# Shaping a minibinder for a cold shock domain

The target is a cold shock domain-containing protein from Bradyrhizobium.

Target sequence: MSGVRVTGKVKFFSDEKGYGFIRPDDGGDEVFVHRTDLDGLLNVLVQDQRVSYELVENNSKKGNGKKAGSVRLA

Starting minibinder: MLREIAEELKRRAEELERLGLYDESVRLAYSVIDRLKKLGYNVREQEIPFGDVIYLIQEGRVMVIIDIDKSGRVDVIIRN

Every structure and outcome here is computed, and none has been measured experimentally.

## The binder's strands and the target's aromatic face

What happens when the binder takes Q58->K, I65->K and R79->K, on its second, third and fourth strands?

Prediction: The mutations are expected to reduce affinity sharply and are dropped. Originally, Q58 hydrogen-bonds to target E30, I65 rests against target F12, Y19 and F21, and R79 lies against target F12. The variant has no reliably modelled pose. Placing a charge among aromatic rings at position 65 is a plausible cost, though it is not isolated here.

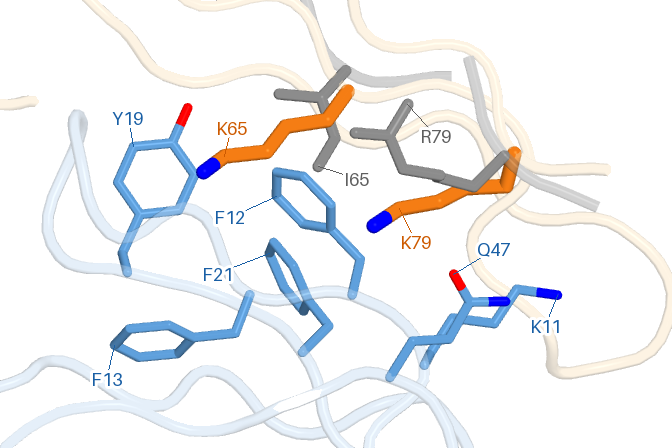
I65->K and R79->K are overlaid on the earlier pose near target F12, Y19 and F21, with old side chains gray, new ones orange and target residues blue. Only one of the repeated predictions is pictured each time, with dashes for its possible hydrogen bonds; some don't hold up in repeat predictions, and the text doesn't count them.

How does the fourth strand respond to I77->L and R79->A?

Prediction: The pair is predicted to be neutral, so the start remains the running best. Binder I77 sits against target F12, whereas leucine only grazes target F12 and Y19. Alanine at 79 still reaches F12, suggesting that this contact does not require a long, charged side chain. Binder D52 also gains a salt bridge to target K17.

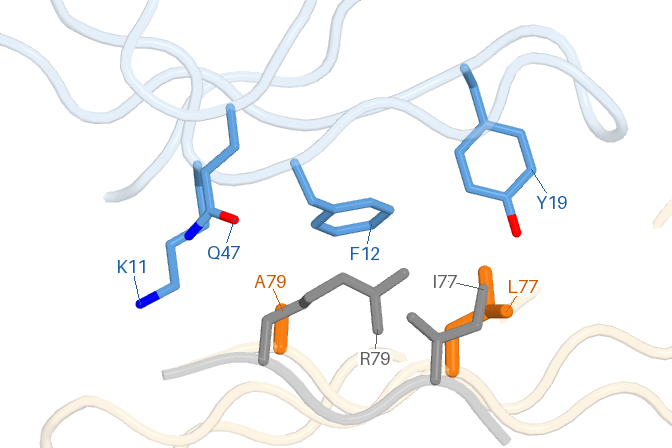
I77->L and R79->A are shown with target K11, F12 and Y19.

What about R44->S on the first strand with D67->I on the third?

Prediction: This variant is predicted to bind much more weakly and is set aside. In the running best, R44 hydrogen-bonds to the backbone of target E30, while D67 forms a salt bridge with target K17 and a hydrogen bond with target Y19. Isoleucine can make neither of aspartate's bonds, which may explain the loss, but the variant's placement is uncertain.

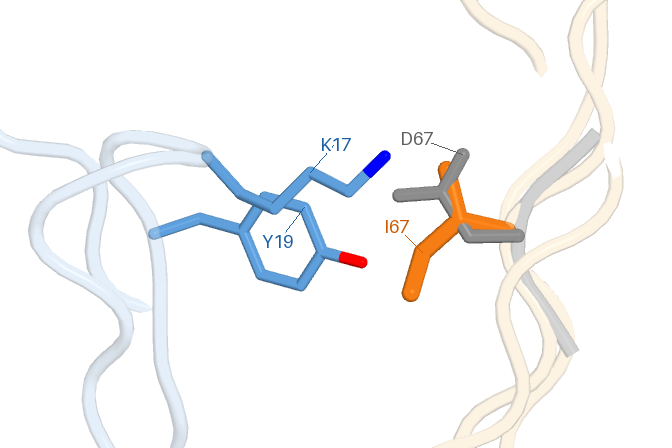
D67->I is overlaid on the earlier pose beside target K17 and Y19.

Does the third strand's pair I65->V and D67->T make a difference?

Prediction: The calculation disfavors it, and it is not kept. No dependable pose emerges, so any explanation rests on the old contacts. Valine offers less surface to target F12, Y19 and F21, and threonine, although polar, lacks the negative charge that pairs with target K17.

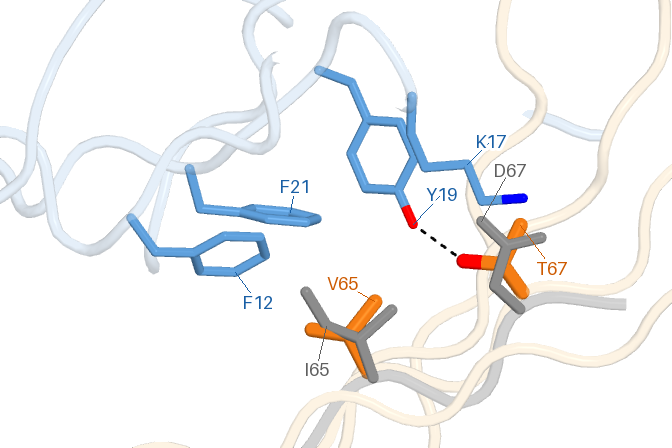
I65->V and D67->T appear with target F12, K17, Y19 and F21.

What follows from combining I48->L on the first strand with D67->L?

Prediction: The step is predicted to be strongly deleterious and is discarded. Binder I48 normally lies against target Y19 and F32, and the variant cannot be placed with confidence. Leucine changes only the shape at 48, but at 67 it removes the group that bonds to target K17 and Y19, making that mutation the likelier cause.

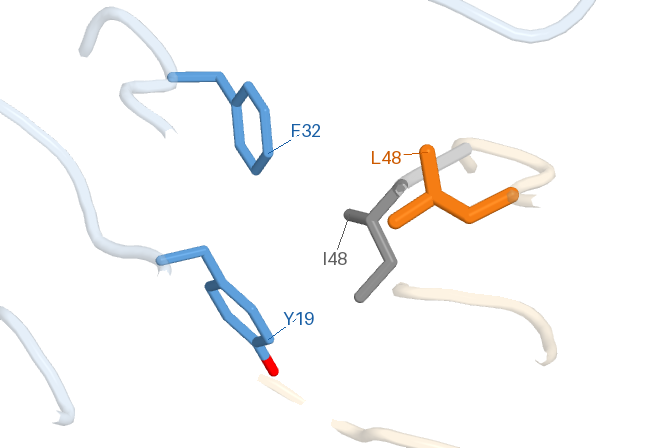
I48->L is overlaid on the earlier pose next to target Y19 and F32.

And if I48->Y accompanies D52->S on the second strand?

Prediction: Affinity is expected to stay about the same, and the running best stands. Tyrosine keeps the contacts with target Y19 and F32 and extends to target H34. Serine gives up aspartate's faint touch on target K17, and binder I54 loses contact with target F21. Position 48 appears to have room for a ring, with no clear gain in this pairing.

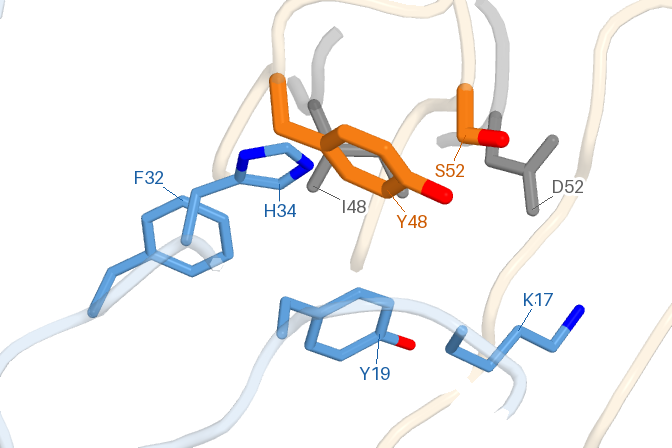
I48->Y and D52->S are shown with target K17, Y19, F32 and H34.

How do I54->Y and M63->D fare on the second and third strands?

Prediction: They are heavily disfavored by the calculation and go no further. Binder I54 covers target Y19, F21 and F32, while binder M63 touches target K11, F21 and E30. The new pose is unreliable, but aspartate would bring a negative charge near E30, and tyrosine might crowd the target's rings.

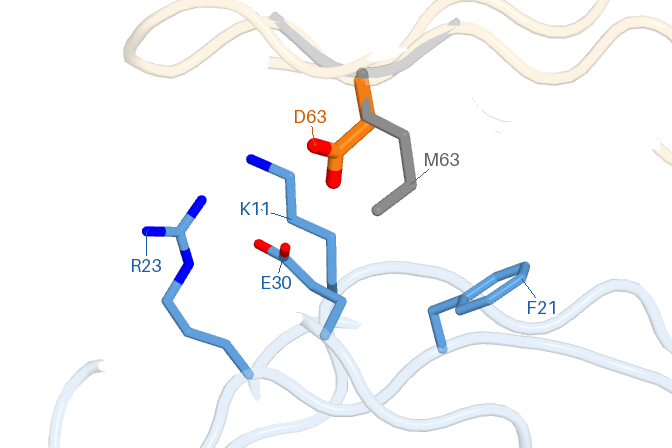
M63->D is overlaid on the earlier pose among target K11, F21, R23 and E30.

What comes of I54->W together with P49->H, in the loop after the first strand?

Prediction: Weaker binding is predicted, so neither mutation stays. Binder P49 leans on target H34, and I54 occupies the target's aromatic patch. Both replacements are bulkier and may fit poorly, although the modelled complex is too uncertain to show a clash.

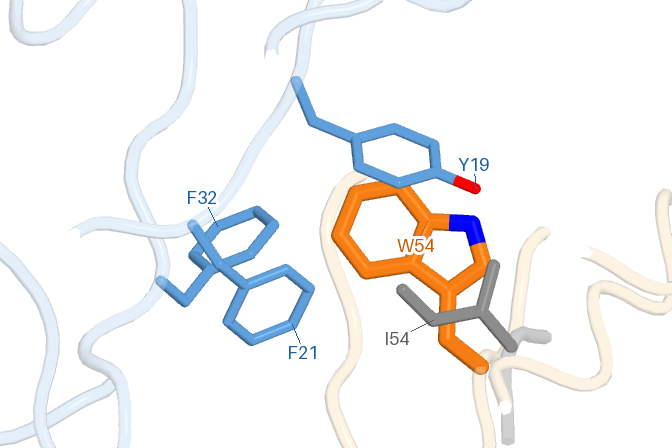
I54->W appears beside target Y19, F21 and F32.

What is the effect of E17->N in the binder's first helix, paired with R79->L?

Prediction: The pair is expected to enhance affinity and becomes the running best. Binder position 17 has no lasting target contact before or after. Leucine at 79 lies against target F12, as arginine did, while binder I54 loses contact with target F21. A sizeable nonpolar side chain may suit F12, but the contacts do not reveal which mutation helps.

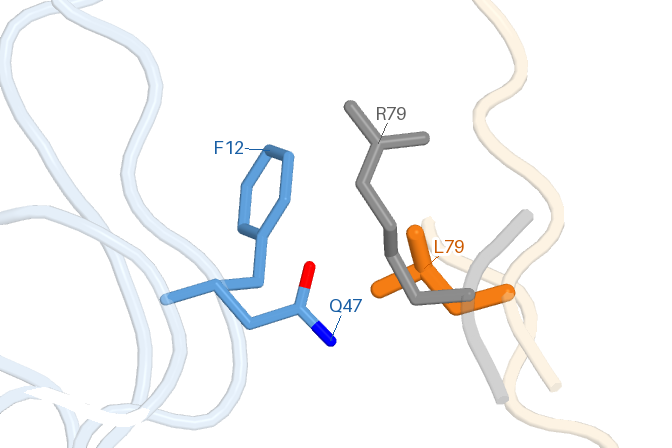
R79->L is shown with target F12 and Q47.

On that background, what do I54->K, D67->I and I77->V do?

Prediction: A large drop in affinity is expected, and the trio is rejected. With no trustworthy pose, several causes are possible. Lysine puts a charge where isoleucine met target Y19 and F32, position 67 again loses its means of bonding to target K17 and Y19, and valine shortens the side chain facing target F12.

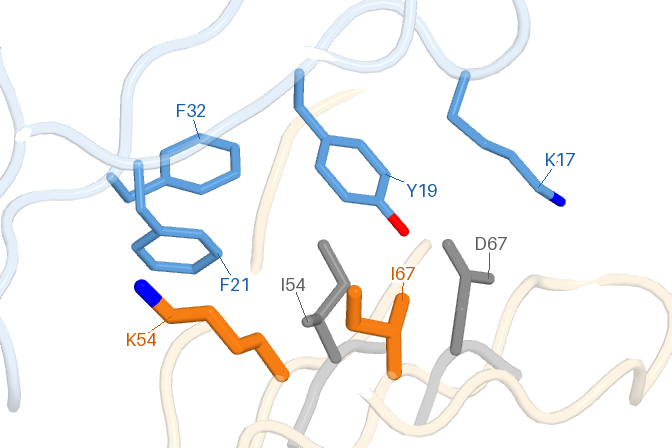
D67->I and I54->K appear with target K17, Y19, F21 and F32.

## The first strand and the target's N58 to G65 loop

How does the first strand take R44->H and Q46->F?

Prediction: The variant is predicted to bind more tightly and takes over as the running best. Histidine trades arginine's hydrogen bond to the target E30 backbone for one to target N64, and touches target G65. Phenylalanine gives up glutamine's hydrogen bond to target N58, keeps target F32 and adds target F21, G65 and K67.

Elsewhere, binder E45 gains a backbone hydrogen bond to target N58 and binder D52 a salt bridge to target K17, while some packing is lost, including binder I48 against target F32. Closer engagement of the target loop may underlie the gain.

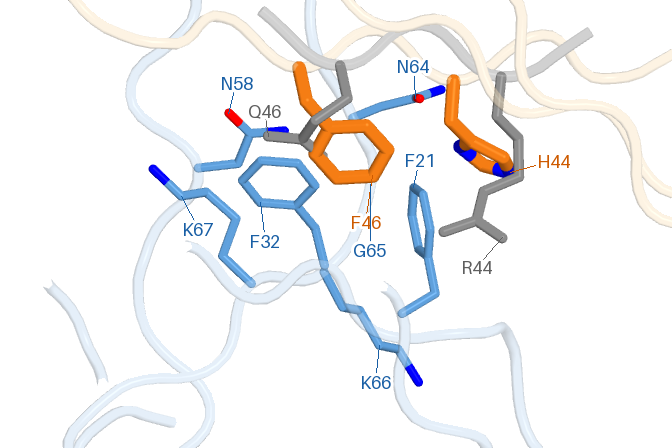
Q46->F and R44->H are shown with target F21, F32, N58, N64, G65 and K67.

What if E45->M and the reversal F46->Q join F50->E in the adjoining loop?

Prediction: This step is favored by the calculation, and all three mutations carry forward. The pose shifts. Methionine at 45 retains the backbone hydrogen bond to target N58 and the contact with target K62, and now pairs backbone to backbone with target N64. Glutamine at 46 covers less than phenylalanine did, but still touches target F32 and hydrogen-bonds to target N58 and the K66 backbone.

Glutamate at 50 hydrogen-bonds to target H34, where phenylalanine had no stable partner. Binder E47 picks up target S60 and K62, and I48 regains target F32, while H44 largely lets go of the target loop. The benefit may come from this wider polar network, and cannot be assigned to one mutation.

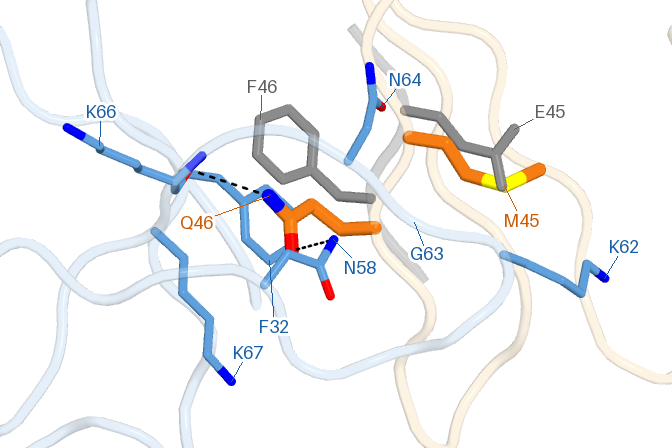
F46->Q and E45->M appear with target F32, N58, K62, N64 and K66.

## The flanks near target E30 and N64

Do H44->L and R61->H, on the first and third strands, shift the balance?

Prediction: They are predicted to be neutral and are not adopted. Leucine, like histidine, only brushes target N64 and G65. Binder R61 touches target E30 and the similarly charged target R23, whereas histidine leaves R23 and hydrogen-bonds to E30. The contacts do not explain why that seemingly better match brings no gain.

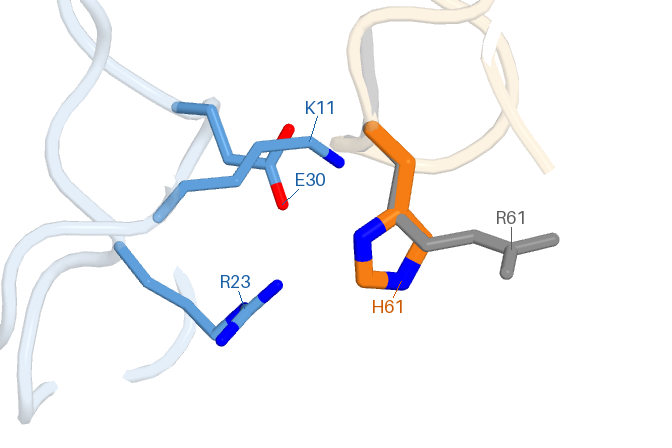
R61->H is shown near target K11, R23 and E30.

Where do E47->D, Y55->R and R61->K, spread over three strands, lead?

Prediction: Much weaker binding is predicted, leaving the running best in place. Aspartate keeps the hydrogen bond to target S60 but no longer nestles against it. Binder Y55 lies against target F21 and F32, while arginine reaches only F21. Lysine at 61 keeps target E30 and loses target R23.

Hydrogen bonds from binder M45 to target N58 and from Q46 to the target K66 backbone also disappear. Thinner aromatic packing and a loosened first strand could both contribute.

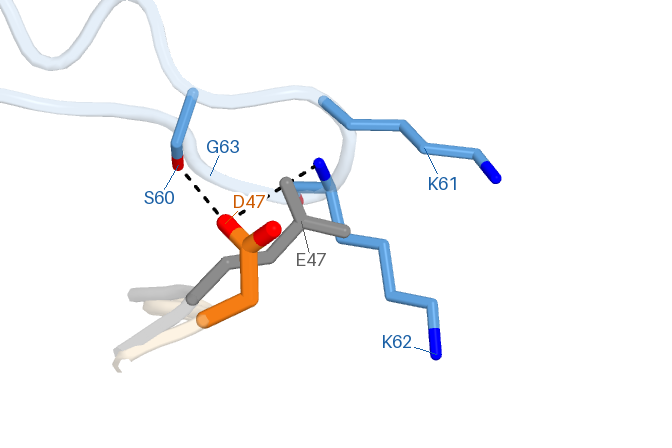
E47->D appears beside target S60, K61, K62 and G63.

What do V43->R and I48->R bring to the first strand?

Prediction: They are expected to reduce affinity and are left behind. Valine at 43 scarcely reaches target N64, while arginine hydrogen-bonds to it. Arginine at 48 keeps isoleucine's contacts with target Y19, F32 and H34 and bonds to the target K17 backbone. However, binder E47, P49 and I77 lose packing against target S60, H34 and K17, respectively. Those losses, or the cost of partly burying a charge, may outweigh the new bonds.

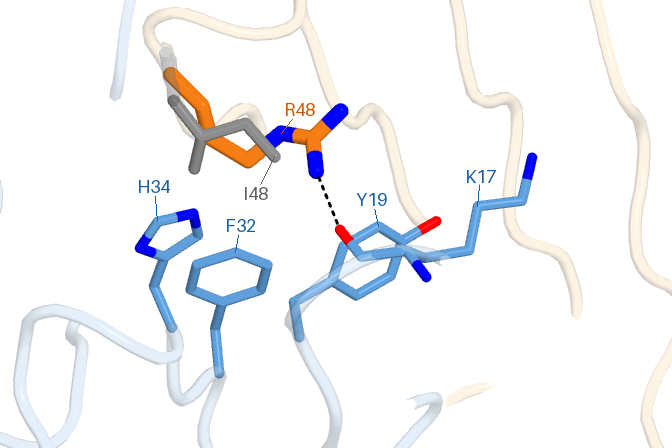
I48->R is shown with target K17, Y19, F32 and H34.

How do G60->A and R61->P play out where a loop enters the third strand?

Prediction: The pair is predicted to be deleterious and is not retained. Binder G60 pairs backbone to backbone with target E30, and R61 touches target R23 and E30. Neither replacement holds a steady contact.

The pose shifts, and binder M45, Q46 and E47 lose hydrogen bonds to target N58, K66 and S60, despite gains such as a backbone bond between binder E47 and target K62. Both mutations restrict the backbone, so they may reshape this turn.

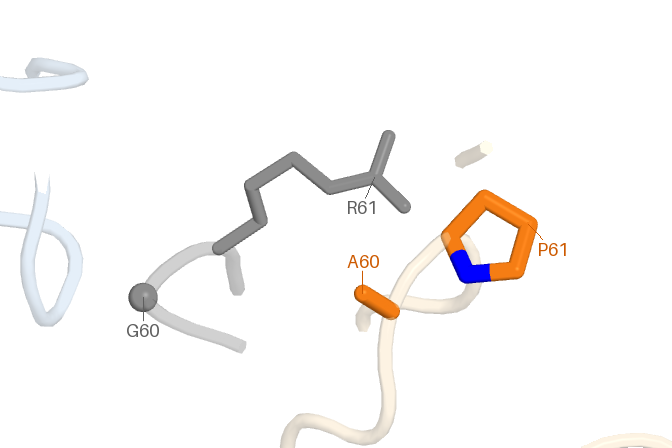
R61->P and G60->A are shown with the old binder overlaid on the new pose and no target residue near enough to draw.

Back on the first strand, what is the effect of H44->Y with M45->S?

Prediction: The variant is predicted to bind about as tightly as the running best, so neither mutation is taken up. Tyrosine at 44 rests against target N64 and G65, which histidine only skims. Serine at 45 preserves the backbone pairing with target N64, but gives up methionine's contact with target K62 and its backbone hydrogen bond to target N58. Binder E47 also loses its hold on target S60. The added packing may offset these losses, and the pairing with N64 appears not to need a long side chain.

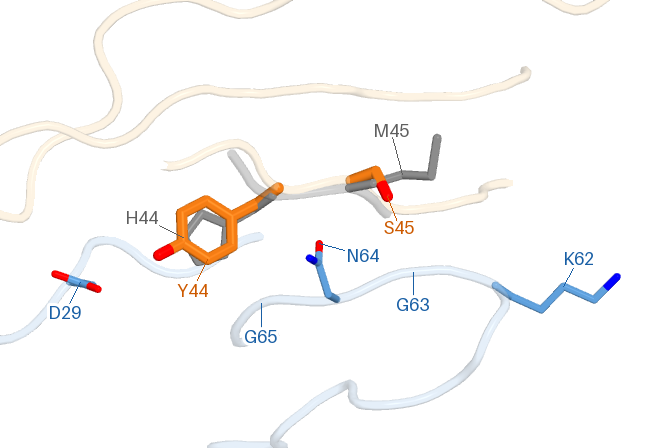
M45->S and H44->Y appear with target K62, G63, N64 and G65.

## The interface as a whole

The best design overall carries E17->N, R44->H, E45->M, F50->E and R79->L. It is predicted to bind far more tightly than the start, with a confidently modelled interface.

Final sequence: MLREIAEELKRRAEELNRLGLYDESVRLAYSVIDRLKKLGYNVHMQEIPEGDVIYLIQEGRVMVIIDIDKSGRVDVIILN

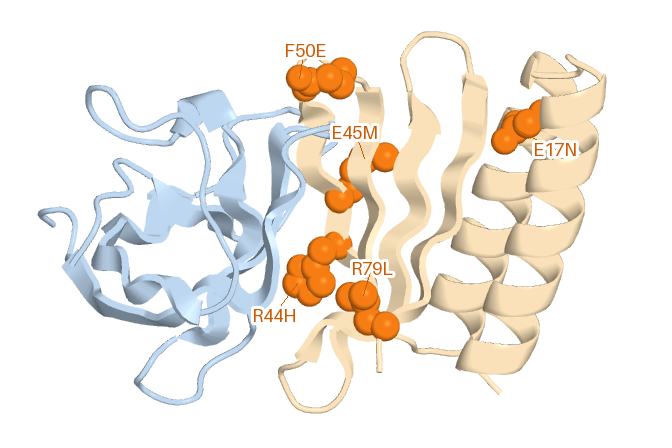
The final complex shows the target in pale blue and the binder in pale orange, with side chains that differ from the start as orange spheres.

The predictions favor a nonpolar or aromatic cover for target F12, Y19, F21 and F32. In the final model, binder I48, V53, Y55, V62 and I65 provide it, whereas the starting pose draws partly on I54, L56 and M63. Tyrosine appears tolerated at 48 in the starting design.

Around that patch, the calculation favors matched polar partners. Binder D67 and D75 offer acidic side chains to target K17, and D67 also bonds to target Y19. The backbone of binder M45 and the polar side chains of Q46 and E47 hold the target loop at N58, S60 and N64. Binder P49 and E50 meet target H34, and a flexible glycine at 60 pairs with the target E30 backbone.

The predictions argue against replacing binder D67, adding charge at 48, 54, 55, 63 or 65, placing large rings at 54, and stiffening the turn at 60 and 61. Each of these mutations comes with others, so the warnings are inferences, best supported at position 67, where every variant that loses the aspartate is disfavored.